# Substitutions in a minibinder against a cytokinin phosphoribohydrolase

A helical methionine, touched by neighboring aliphatic, aromatic and acidic side chains of the starting binder, was the landmark of this site. The target was cytokinin riboside 5'-monophosphate phosphoribohydrolase from Phycisphaerae, possibly one domain of the protein, and the binder was a 70-residue minibinder. All structures and binding effects described here were computed, and none was measured.

Target sequence: MVPPLQRPAITVYCASARGINPDFLAAARIFGEALGESGMNLVYGGGGIGLMGELARSAQKSGAHVTGIITEQFLHLEQGWTGCDEMIVVDSMRERKRQLEDRGAGFAILAGGLGTWEEFFETFVGRVIGRHSKPIGLLNTNGFADPLWELVSHGVDHGFVRSAARELMWMESDPHTLAKRLHTAMTTTVVETHDPKIFLPMHGPQG

Starting binder sequence: SIIEAIEELIEIEKDDPEISEQLEHFLESVKKKDGDNISDEKVADYTEQLYFFFEDIQDDLVEVLEKHLN

Predicted starting complex, target first:
């Protein structure tokens, strides 16, 4: 008997900013819609404003179960979105980052600042060294992620990053394309678990 | 101190009641949890929280936190 399909949870990293180019806010809203329509649930930072708020509300409206991971201080600020289906309250930013990484079966990175980039590199390094095998995708709204993509390529060109590592992250301009690609990768791994040939072509984390 | 920094941020942002009220709630939560004697580890954590959750006032955050935490 085939087990029933389940909605995998995707962790999305993004900013809480509001006073920025509205294209980034719209992209967060559209990606929330796209991930819900693609059959994913959302794990995110728990915020109710800016990109986080747009993302979370649209994802829930489109059928996603929304889990927020937030500190006690932020929960009490009305910046926490009380409409989340589940809110996990943690005692520190370190624990918040750990819970965000652990609870997702994949990662999407939207526009953001240094904290968003810190979270991206943490998950990317973890993928490269084999701490996890979860898919990682960047939403490249207005080319925002191009410099990050190029930085990784620069490392490859100069021998500091293995070329195979580039294949462990994706970049898409279209939110629906990225959501569909991430969903497929998150569900395809489950389907392929017992084919010995699948294990043979896989390379080690550092080649 | 981090408390003095947040108090100054509240004064700077007083003409934006949405932001200043959020900073007031943040300050009260910090005081309730840790009182007035806040360890260096908790100062670092609260500093990170301010940068992540109040991104709309980044210039004020940089200026004020540098002033009070250096």
């Amino acid at each position: 008997m085939v087990p029933p399909l389940q909605r995998p949870a995707i962790t999305v990293y993004c900013a809480s900013a509001r006073g920025i180019n509205p294209d980034f806010l719209a992209a967060a809203r559209i990606f929330g819609e796209a991930l819900g329509e693609s059959g994913m649930n959302l794990v995110y930072g728990g915020g109710g404003i800016g990109l986080m708020g747009e993302l979370a509300r649209s994802a829930q409206k489109s059928g996603a179960h929304v889990t927020g991971i937030i500190t006690e201080q932020f929960l009490h600020l009305e910046q926490g979105w009380t409409g989340c289906d589940e809110m996990i309250v943690v005692d520190s930013m370190r624990e918040r980052k750990r819970q965000l990484e652990d609870r997702g079966a994949g990662f999407a990175i939207l526009a953001g600042g240094l904290g968003t980039w810190e979270e991206f590199f943490e998950t990317f390094v973890g993928r490269v060294i084999g701490r996890h095998s979860k898919p990682i995708g960047l939403l490249n709204t207005n080319g925002f992620a191009d410099p990050l993509w190029e930085l990784v390529s620069h490392g490859v060109d100069h021998g500091f990053v293995r070329s195979a590592a580039r294949e462990l992250m994706w970049m898409e301009s279209d939110p629906h394309t990225l959501a569909k690609r991430l969903h497929t990768a998150m569900t395809t791994t489950v389907v392929e678990t017992h084919d010995p040939k699948i294990f043979l072509p896989m390379h080690g984390p550092q080649g | 101190s981090i408390i003095e920094a947040i108090e100054e941020l509240i004064e700077i942002e007083k003409d934006d009641p949405e932001i200043s009220e959020q900073l007031e709630h943040f300050l009260e939560s910090v005081k309730k949890k840790d009182g007035d004697n806040i360890s260096d580890e908790k100062v670092a954590d609260y500093t990170e929280q301010l940068y992540f959750f109040f991104e709309d006032i980044q210039d004020d955050l940089v200026e004020v936190l540098e002033k009070h935490l250096n």

That methionine, target Met93, lay against the binder's third helix. The second helix faced target Gln73 and Gln79, and the loop after the third helix met target Ser16, Ala17 and Arg18. Each design was built from the working design, the best so far, and compared with it.

## E18L

Binder Glu18, in the second helix, formed a salt bridge with target Arg18. With leucine there, computed binding hardly moved, and the starting sequence remained the working design. Leu18 packed against the arginine, while binder Gln49 and Phe52 picked up contacts with target Phe74 and Glu119. Either the salt bridge was worth little or the new packing offset its loss.

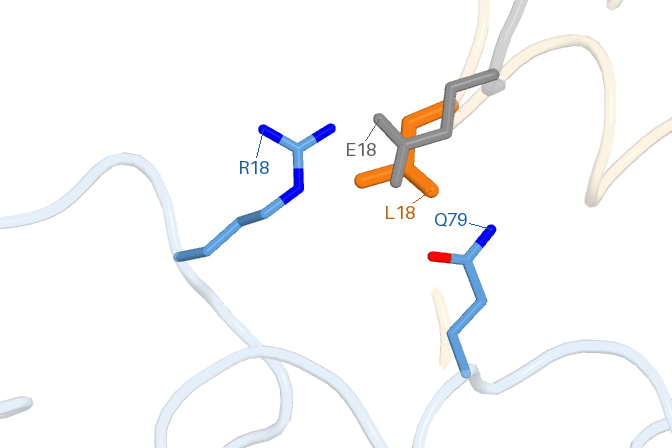
E18L near target Arg18 and Gln79, with the old side chain gray, the new one orange and target residues blue. Throughout, dashed lines are the polar contacts of just the one model drawn; the discussion ignores those that don't recur across predictions.

## E18L/H25R

The same leucine was paired with arginine in place of second-helix His25, which grazed target His76 and Leu77. Predicted affinity was again about level, and neither substitution was kept. This design could not be placed reliably on the target, so the tie was uncertain and revealed little about arginine here.

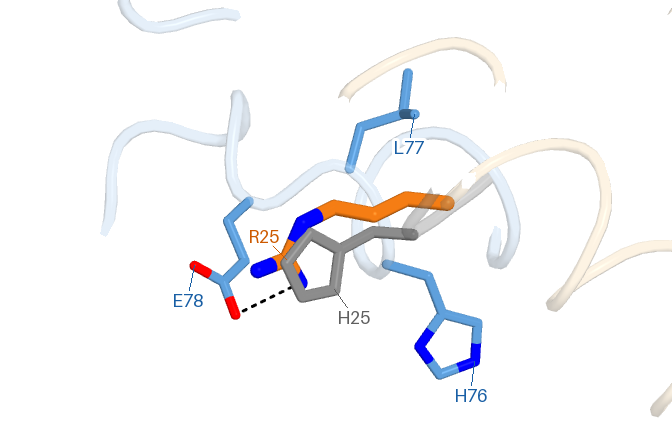
H25R with target His76, Leu77 and Glu78.

## Q49G/F52N/F53Y

These substitutions changed third-helix residues that all packed on target Met93. Binder Gln49 also hydrogen-bonded to target Thr71, and Phe53 rested on target Phe74. Together they were predicted to stabilize the complex, and this became the working design.

Tyr53 packed among target Met52, Ile70, Phe74, Leu77 and Arg96, hydrogen-bonding to Arg96 and the backbone of Gly45. Binder Asn52 stayed against Met93 and also bonded to Arg96, and the backbones of both new residues bonded to target Ser16. Binder Gly49 made only glancing contact, while binder Asp16 gained a salt bridge with target Arg18.

Tyrosine plausibly suited a pocket with nonpolar walls and polar partners for its hydroxyl, and glycine may have made room for it. No design separated their contributions or that of the asparagine.

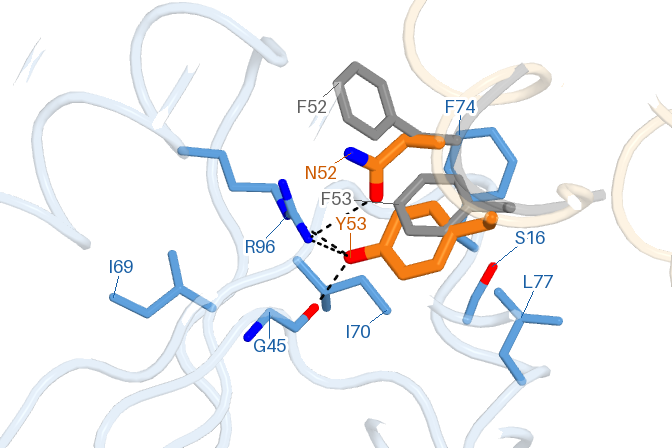
F53Y and F52N with target Ser16, Gly45, Ile69, Ile70, Phe74, Leu77 and Arg96.

## E18D/G49A/F54H

On the binder, Glu18 paired with target Arg18, Gly49 brushed target Phe74 and Met93, and loop residue Phe54 packed on Phe74. Changing them to aspartate, alanine and histidine sent computed binding sharply down, and the design was dropped. No dependable bound structure emerged. Crowding by the alanine methyl, a more polar ring against Phe74 or the shorter acid could each have contributed.

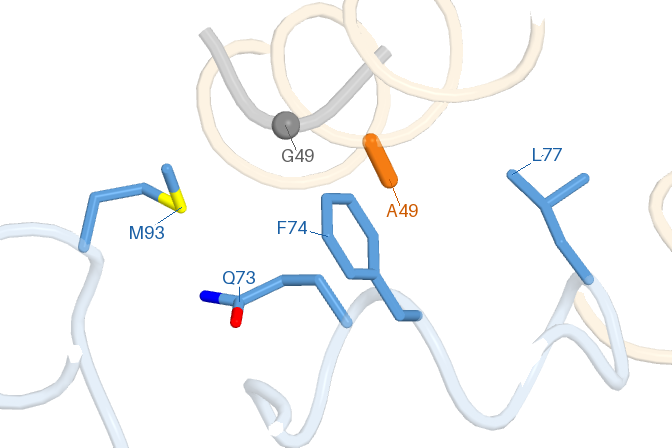
G49A with target Gln73, Phe74, Leu77 and Met93.

## E55D

Binder loop residue Glu55 packed on target Ala15 and Ala17, hydrogen-bonding to Ser16 and to the backbones of Ser16 and Ala17. Shortening it to aspartate was expected to reduce affinity, so glutamate stayed. Asp55 kept the packing and the Ser16 bonds but lost the bond to Ala17. With charge unchanged, the likely problem was reach: glutamate's extra methylene let it engage more of the target loop's backbone.

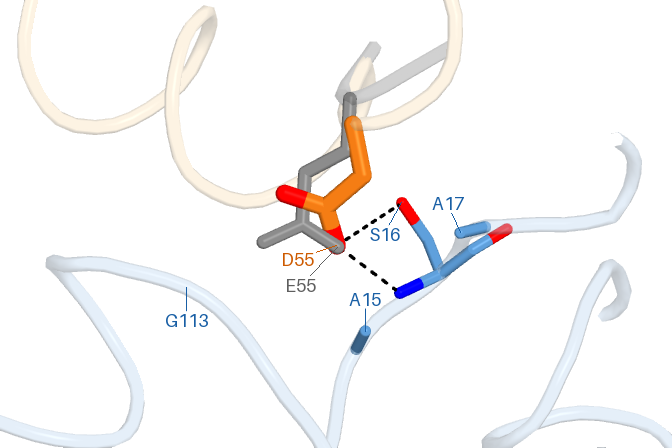
E55D with target Ala15, Ser16, Ala17 and Gly113.

## F26L

Binder Phe26, in the second helix, lay against target Gln73 and Phe74. Leucine left the predicted stability of the complex essentially unchanged and was not adopted. It touched the same residues, suggesting that an aromatic ring was not essential. Elsewhere, binder Tyr46 gained a hydrogen bond to Gln73, while Leu50 and Phe54 lost contact with Phe74.

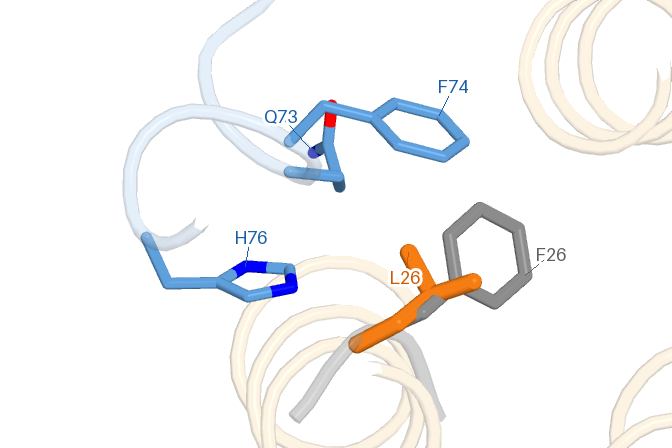
F26L with target Gln73, Phe74 and His76.

## E48L/D56L

Leucine replaced two binder acids. Glu48, in the third helix, packed on target Met93 and paired with Lys97, close to the like-charged Glu118. Asp56, in the loop, packed on target Ala17, formed a salt bridge with Arg18 and hydrogen-bonded to the backbones of Arg18 and Gly19.

The pair was predicted to destabilize the complex severely and was discarded. The binder's position became too uncertain to read contacts. Leucine side chains offer neither charge nor hydrogen bonds, a likely cost that could not be apportioned between the positions.

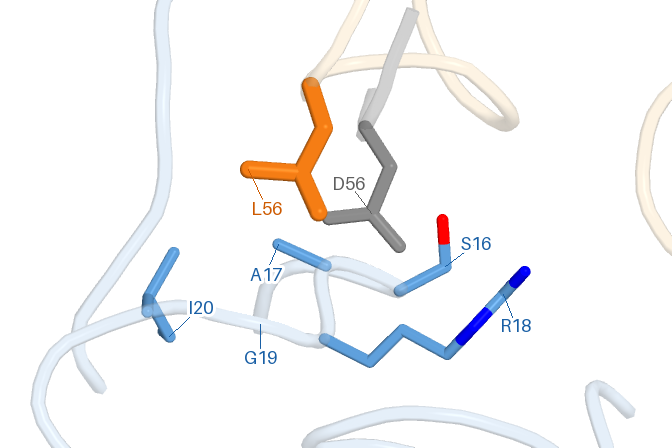
D56L with target Ser16, Ala17, Arg18, Gly19 and Ile20.

## K42Q/D56Y

Here binder Asp56, with its bonds to the target's Arg18 loop, became tyrosine, and third-helix Lys42, which only skimmed target Asp91, became glutamine. Computed binding went down, and the working design stood.

Gln42 made no lasting contact. Tyr56 lay against target Ser16, Ala17 and Arg18 without the salt bridge or backbone bonds. Binder Lys33 also lost its pairing with target Glu72, and Glu55 its packing on Ala17. Ring packing was probably a poor exchange for the carboxylate's bonds, although K42Q may have shared the cost.

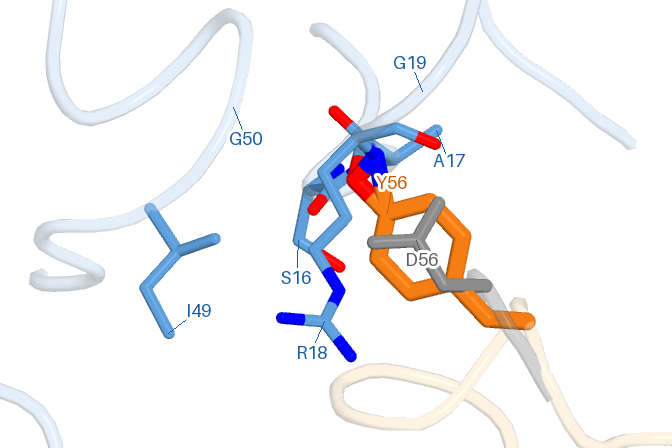
D56Y with target Ser16, Ala17, Arg18, Gly19, Ile49 and Gly50.

## Q22M

In the working design, second-helix Gln22 packed on target Leu77. Methionine was expected to enhance affinity and was carried forward. Met22 kept that contact and extended to target Ile49 and His76. A flexible nonpolar side chain probably fitted this largely hydrophobic patch better than an amide, which is costly to remove from water without a hydrogen-bond partner.

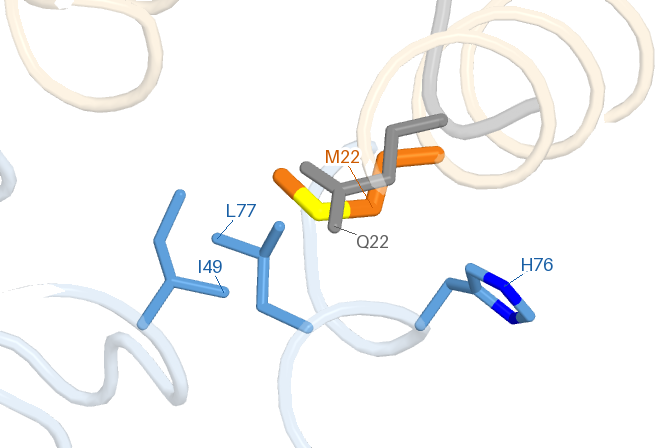
Q22M with target Ile49, His76 and Leu77.

## F26M/S29T/D45Q

Binder Phe26 touched target Gln73 and Phe74, and nearby Ser29 touched Gln73. Third-helix Asp45 packed on target Ser92 and Met93 and hydrogen-bonded to the Met93 backbone. Substituting methionine, threonine and glutamine, respectively, was predicted to destabilize the complex, and none was retained.

Met26 touched only Phe74, Thr29 added target Glu72, and Gln45 kept its packing but bonded to the backbone of target Asp91 instead. An aspartate is well suited to an exposed backbone amide at the start of a helix, so losing that bond may have mattered, but its effect was not isolated.

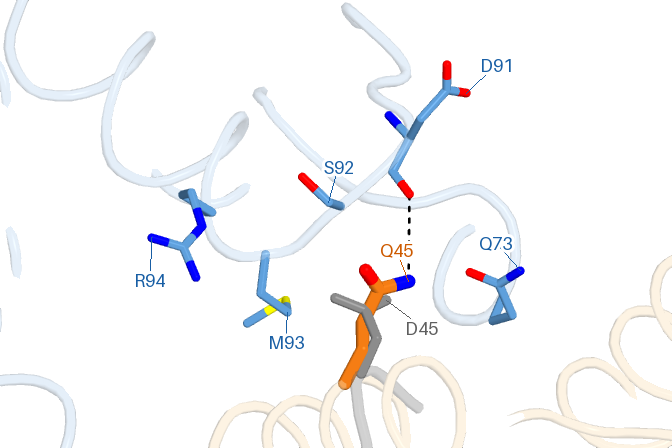
D45Q with target Gln73, Asp91, Ser92, Met93 and Arg94.

## I38P

Binder Ile38, in the loop before the third helix, had no persistent contact with the target. Proline made no appreciable difference to computed binding, and isoleucine was kept. Pro38 also stayed clear of the target, which probably explained the tolerance, though binder Tyr53 gained packing on target Met93.

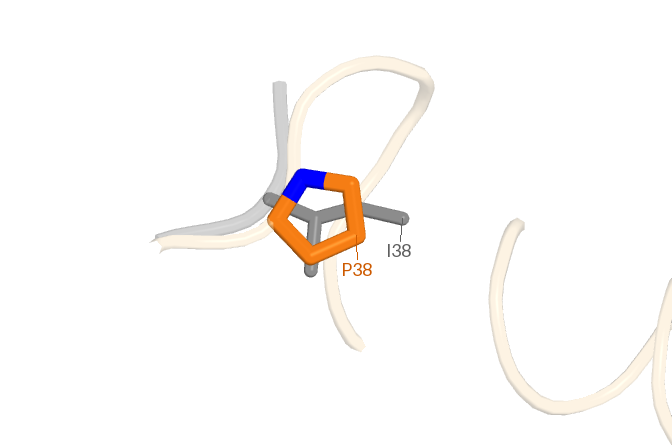
I38P, with no target residue near enough to be drawn.

## E48K

This substitution reversed the charge of binder Glu48, which sat on target Met93 between the attracting Lys97 and the repelling Glu118. Expected affinity held about steady, and the working design was unchanged. Lys48 still packed on Met93, now pairing with Glu118 and lying near the like-charged Lys97, so the electrostatic effects plausibly canceled. Binder Met22 lost contact with target His76, and the Glu55 backbone lost a bond to target Ser16.

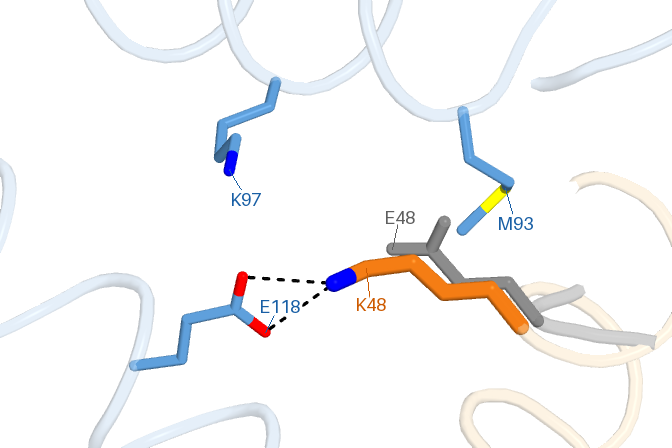
E48K with target Met93, Lys97 and Glu118.

## E21Q/M22Y/D56R

Binder Glu21 lightly touched target His76, Met22 covered target Ile49, His76 and Leu77, and Asp56 bonded to target Arg18 and Gly19. With glutamine, tyrosine and arginine in their places, computed binding fell steeply, and the design was set aside. It yielded no trustworthy pose. Repulsion between the new arginine and target Arg18 was a reasonable suspect, as was a rigid ring replacing the adaptable methionine.

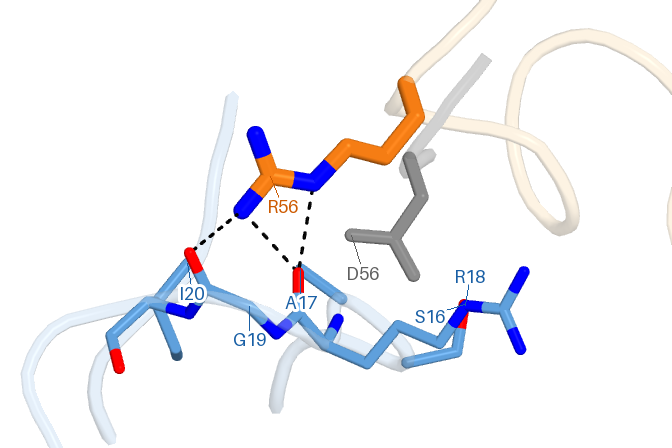
D56R with target Ser16, Ala17, Arg18, Gly19 and Ile20.

## L50I

Binder Leu50, in the third helix, packed on target Phe74. Its isomer isoleucine was expected to reduce affinity and was not taken up.

Ile50 still touched Phe74, and binder Phe54 gained target Leu77. However, binder Met22 lost target His76, Asn52 lost its bond to target Arg96, and Glu55 lost a bond to target Ser16. Branching nearer the backbone may have shifted the helix enough to disturb these contacts.

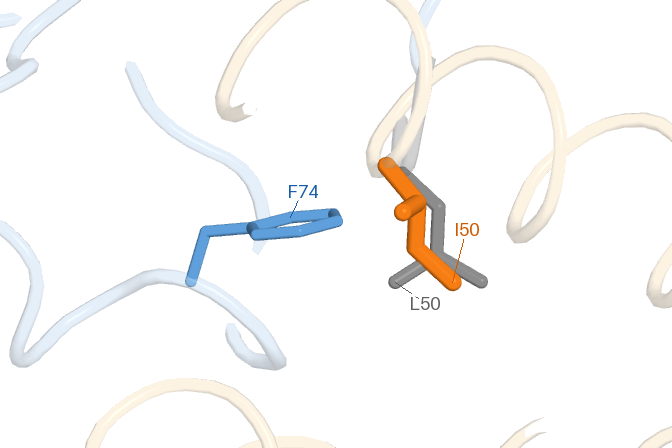
L50I with target Phe74.

## E18T/D59G

Binder Glu18 paired with target Arg18 and by now also packed on target Ile49, whereas Asp59, in the fourth helix, had no steady partner on the target. Threonine and glycine at these positions raised computed binding, and both entered the working design.

Thr18 only grazed Arg18 and Ile49, and Gly59 remained out of contact, so the contacts did not explain the gain. As with E18L, the salt bridge at position 18 appeared dispensable.

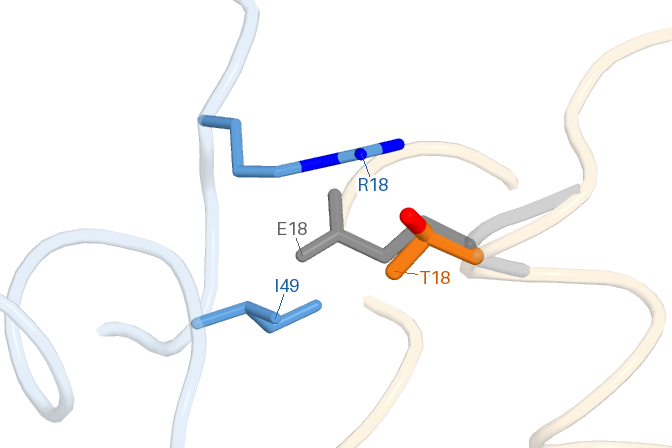
E18T with target Arg18 and Ile49.

## E13K/E24K/K33N

Binder Glu13 and Glu24, in the first and second helices, made no stable target contacts, while Lys33 formed a salt bridge with target Asp91. Two lysines and an asparagine, respectively, proved about neutral for predicted affinity and were not carried forward. The lysines stayed off the interface, and Asn33 hydrogen-bonded to target Glu72. One polar contact apparently stood in for another.

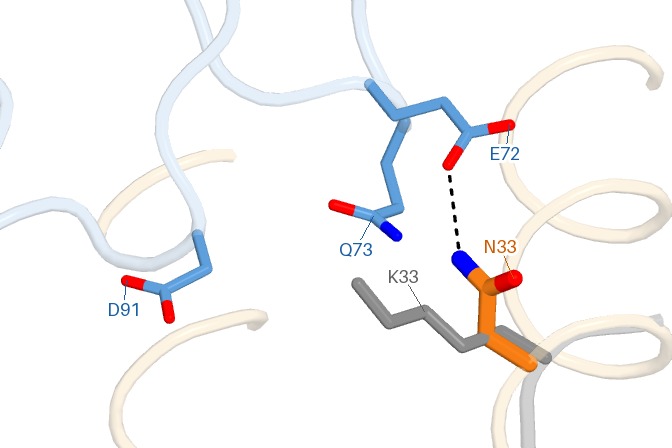
K33N with target Glu72, Gln73 and Asp91.

## H25L/E55L

Leucine replaced binder His25, which packed on target His76, and Glu55, which lay on target Ala15 and Ala17 and hydrogen-bonded to Ser16 and Ala17. A large destabilization of the complex was predicted, and the working design remained. The binding arrangement could not be established with confidence. Since even aspartate had lowered computed binding at position 55, removing the carboxylate was the likelier cause, though H25L was not tested alone.

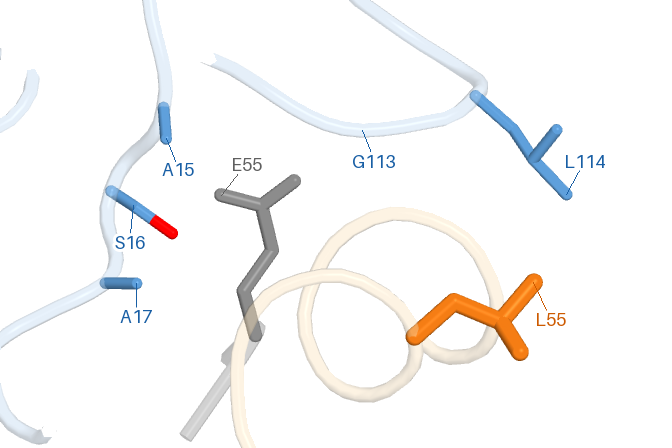
E55L, with the variant laid onto the earlier design's pose, near target Ala15, Ser16, Ala17, Gly113 and Leu114.

## The resulting design and the target's preferences

The best design carried E18T/Q22M/Q49G/F52N/F53Y/D59G. It was expected to have much higher affinity than the starting binder, and its interface was modelled with confidence.

Final binder sequence: SIIEAIEELIEIEKDDPTISEMLEHFLESVKKKDGDNISDEKVADYTEGLYNYFEDIQGDLVEVLEKHLN

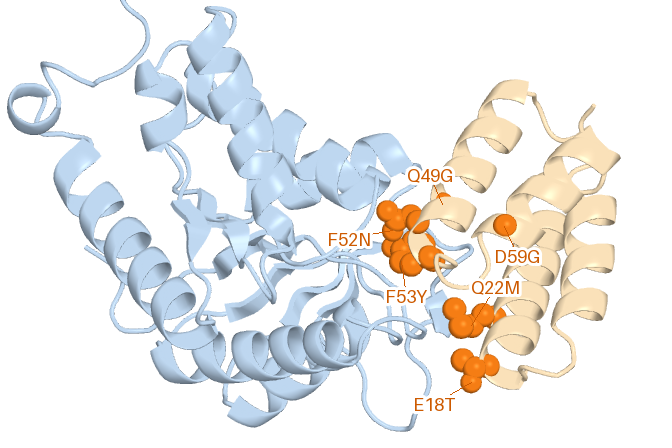
The whole final complex, with the target pale blue, the binder pale orange and side chains that differ from the start as orange spheres.

At the center of the site, the predictions favored binder Gly49, Asn52 and Tyr53 as a set, with the tyrosine packed among target Met52, Ile70 and Phe74 and both polar side chains bonded to target Arg96. Around this they favored nonpolar packing: methionine at binder position 22 against target Ile49, and leucine rather than isoleucine at 50 against target Phe74. That ring also met binder Phe54 and Phe26, where leucine served about equally well at 26.

The target loop from Ala15 to Gly19 was best matched in the predictions by acids, a full-length glutamate at binder position 55 and aspartate at 56. Binder Asp45 at the backbone of target Met93 also seemed worth preserving. Charge mattered less at binder positions 18 and 33, and either sign was tolerated at 48.

The predictions argued against shortening Glu55 and, less directly, against hydrophobic or basic replacements for the loop acids. Enlarging Gly49 or putting a ring at 22 also warranted caution, although those warnings came only from designs with several substitutions.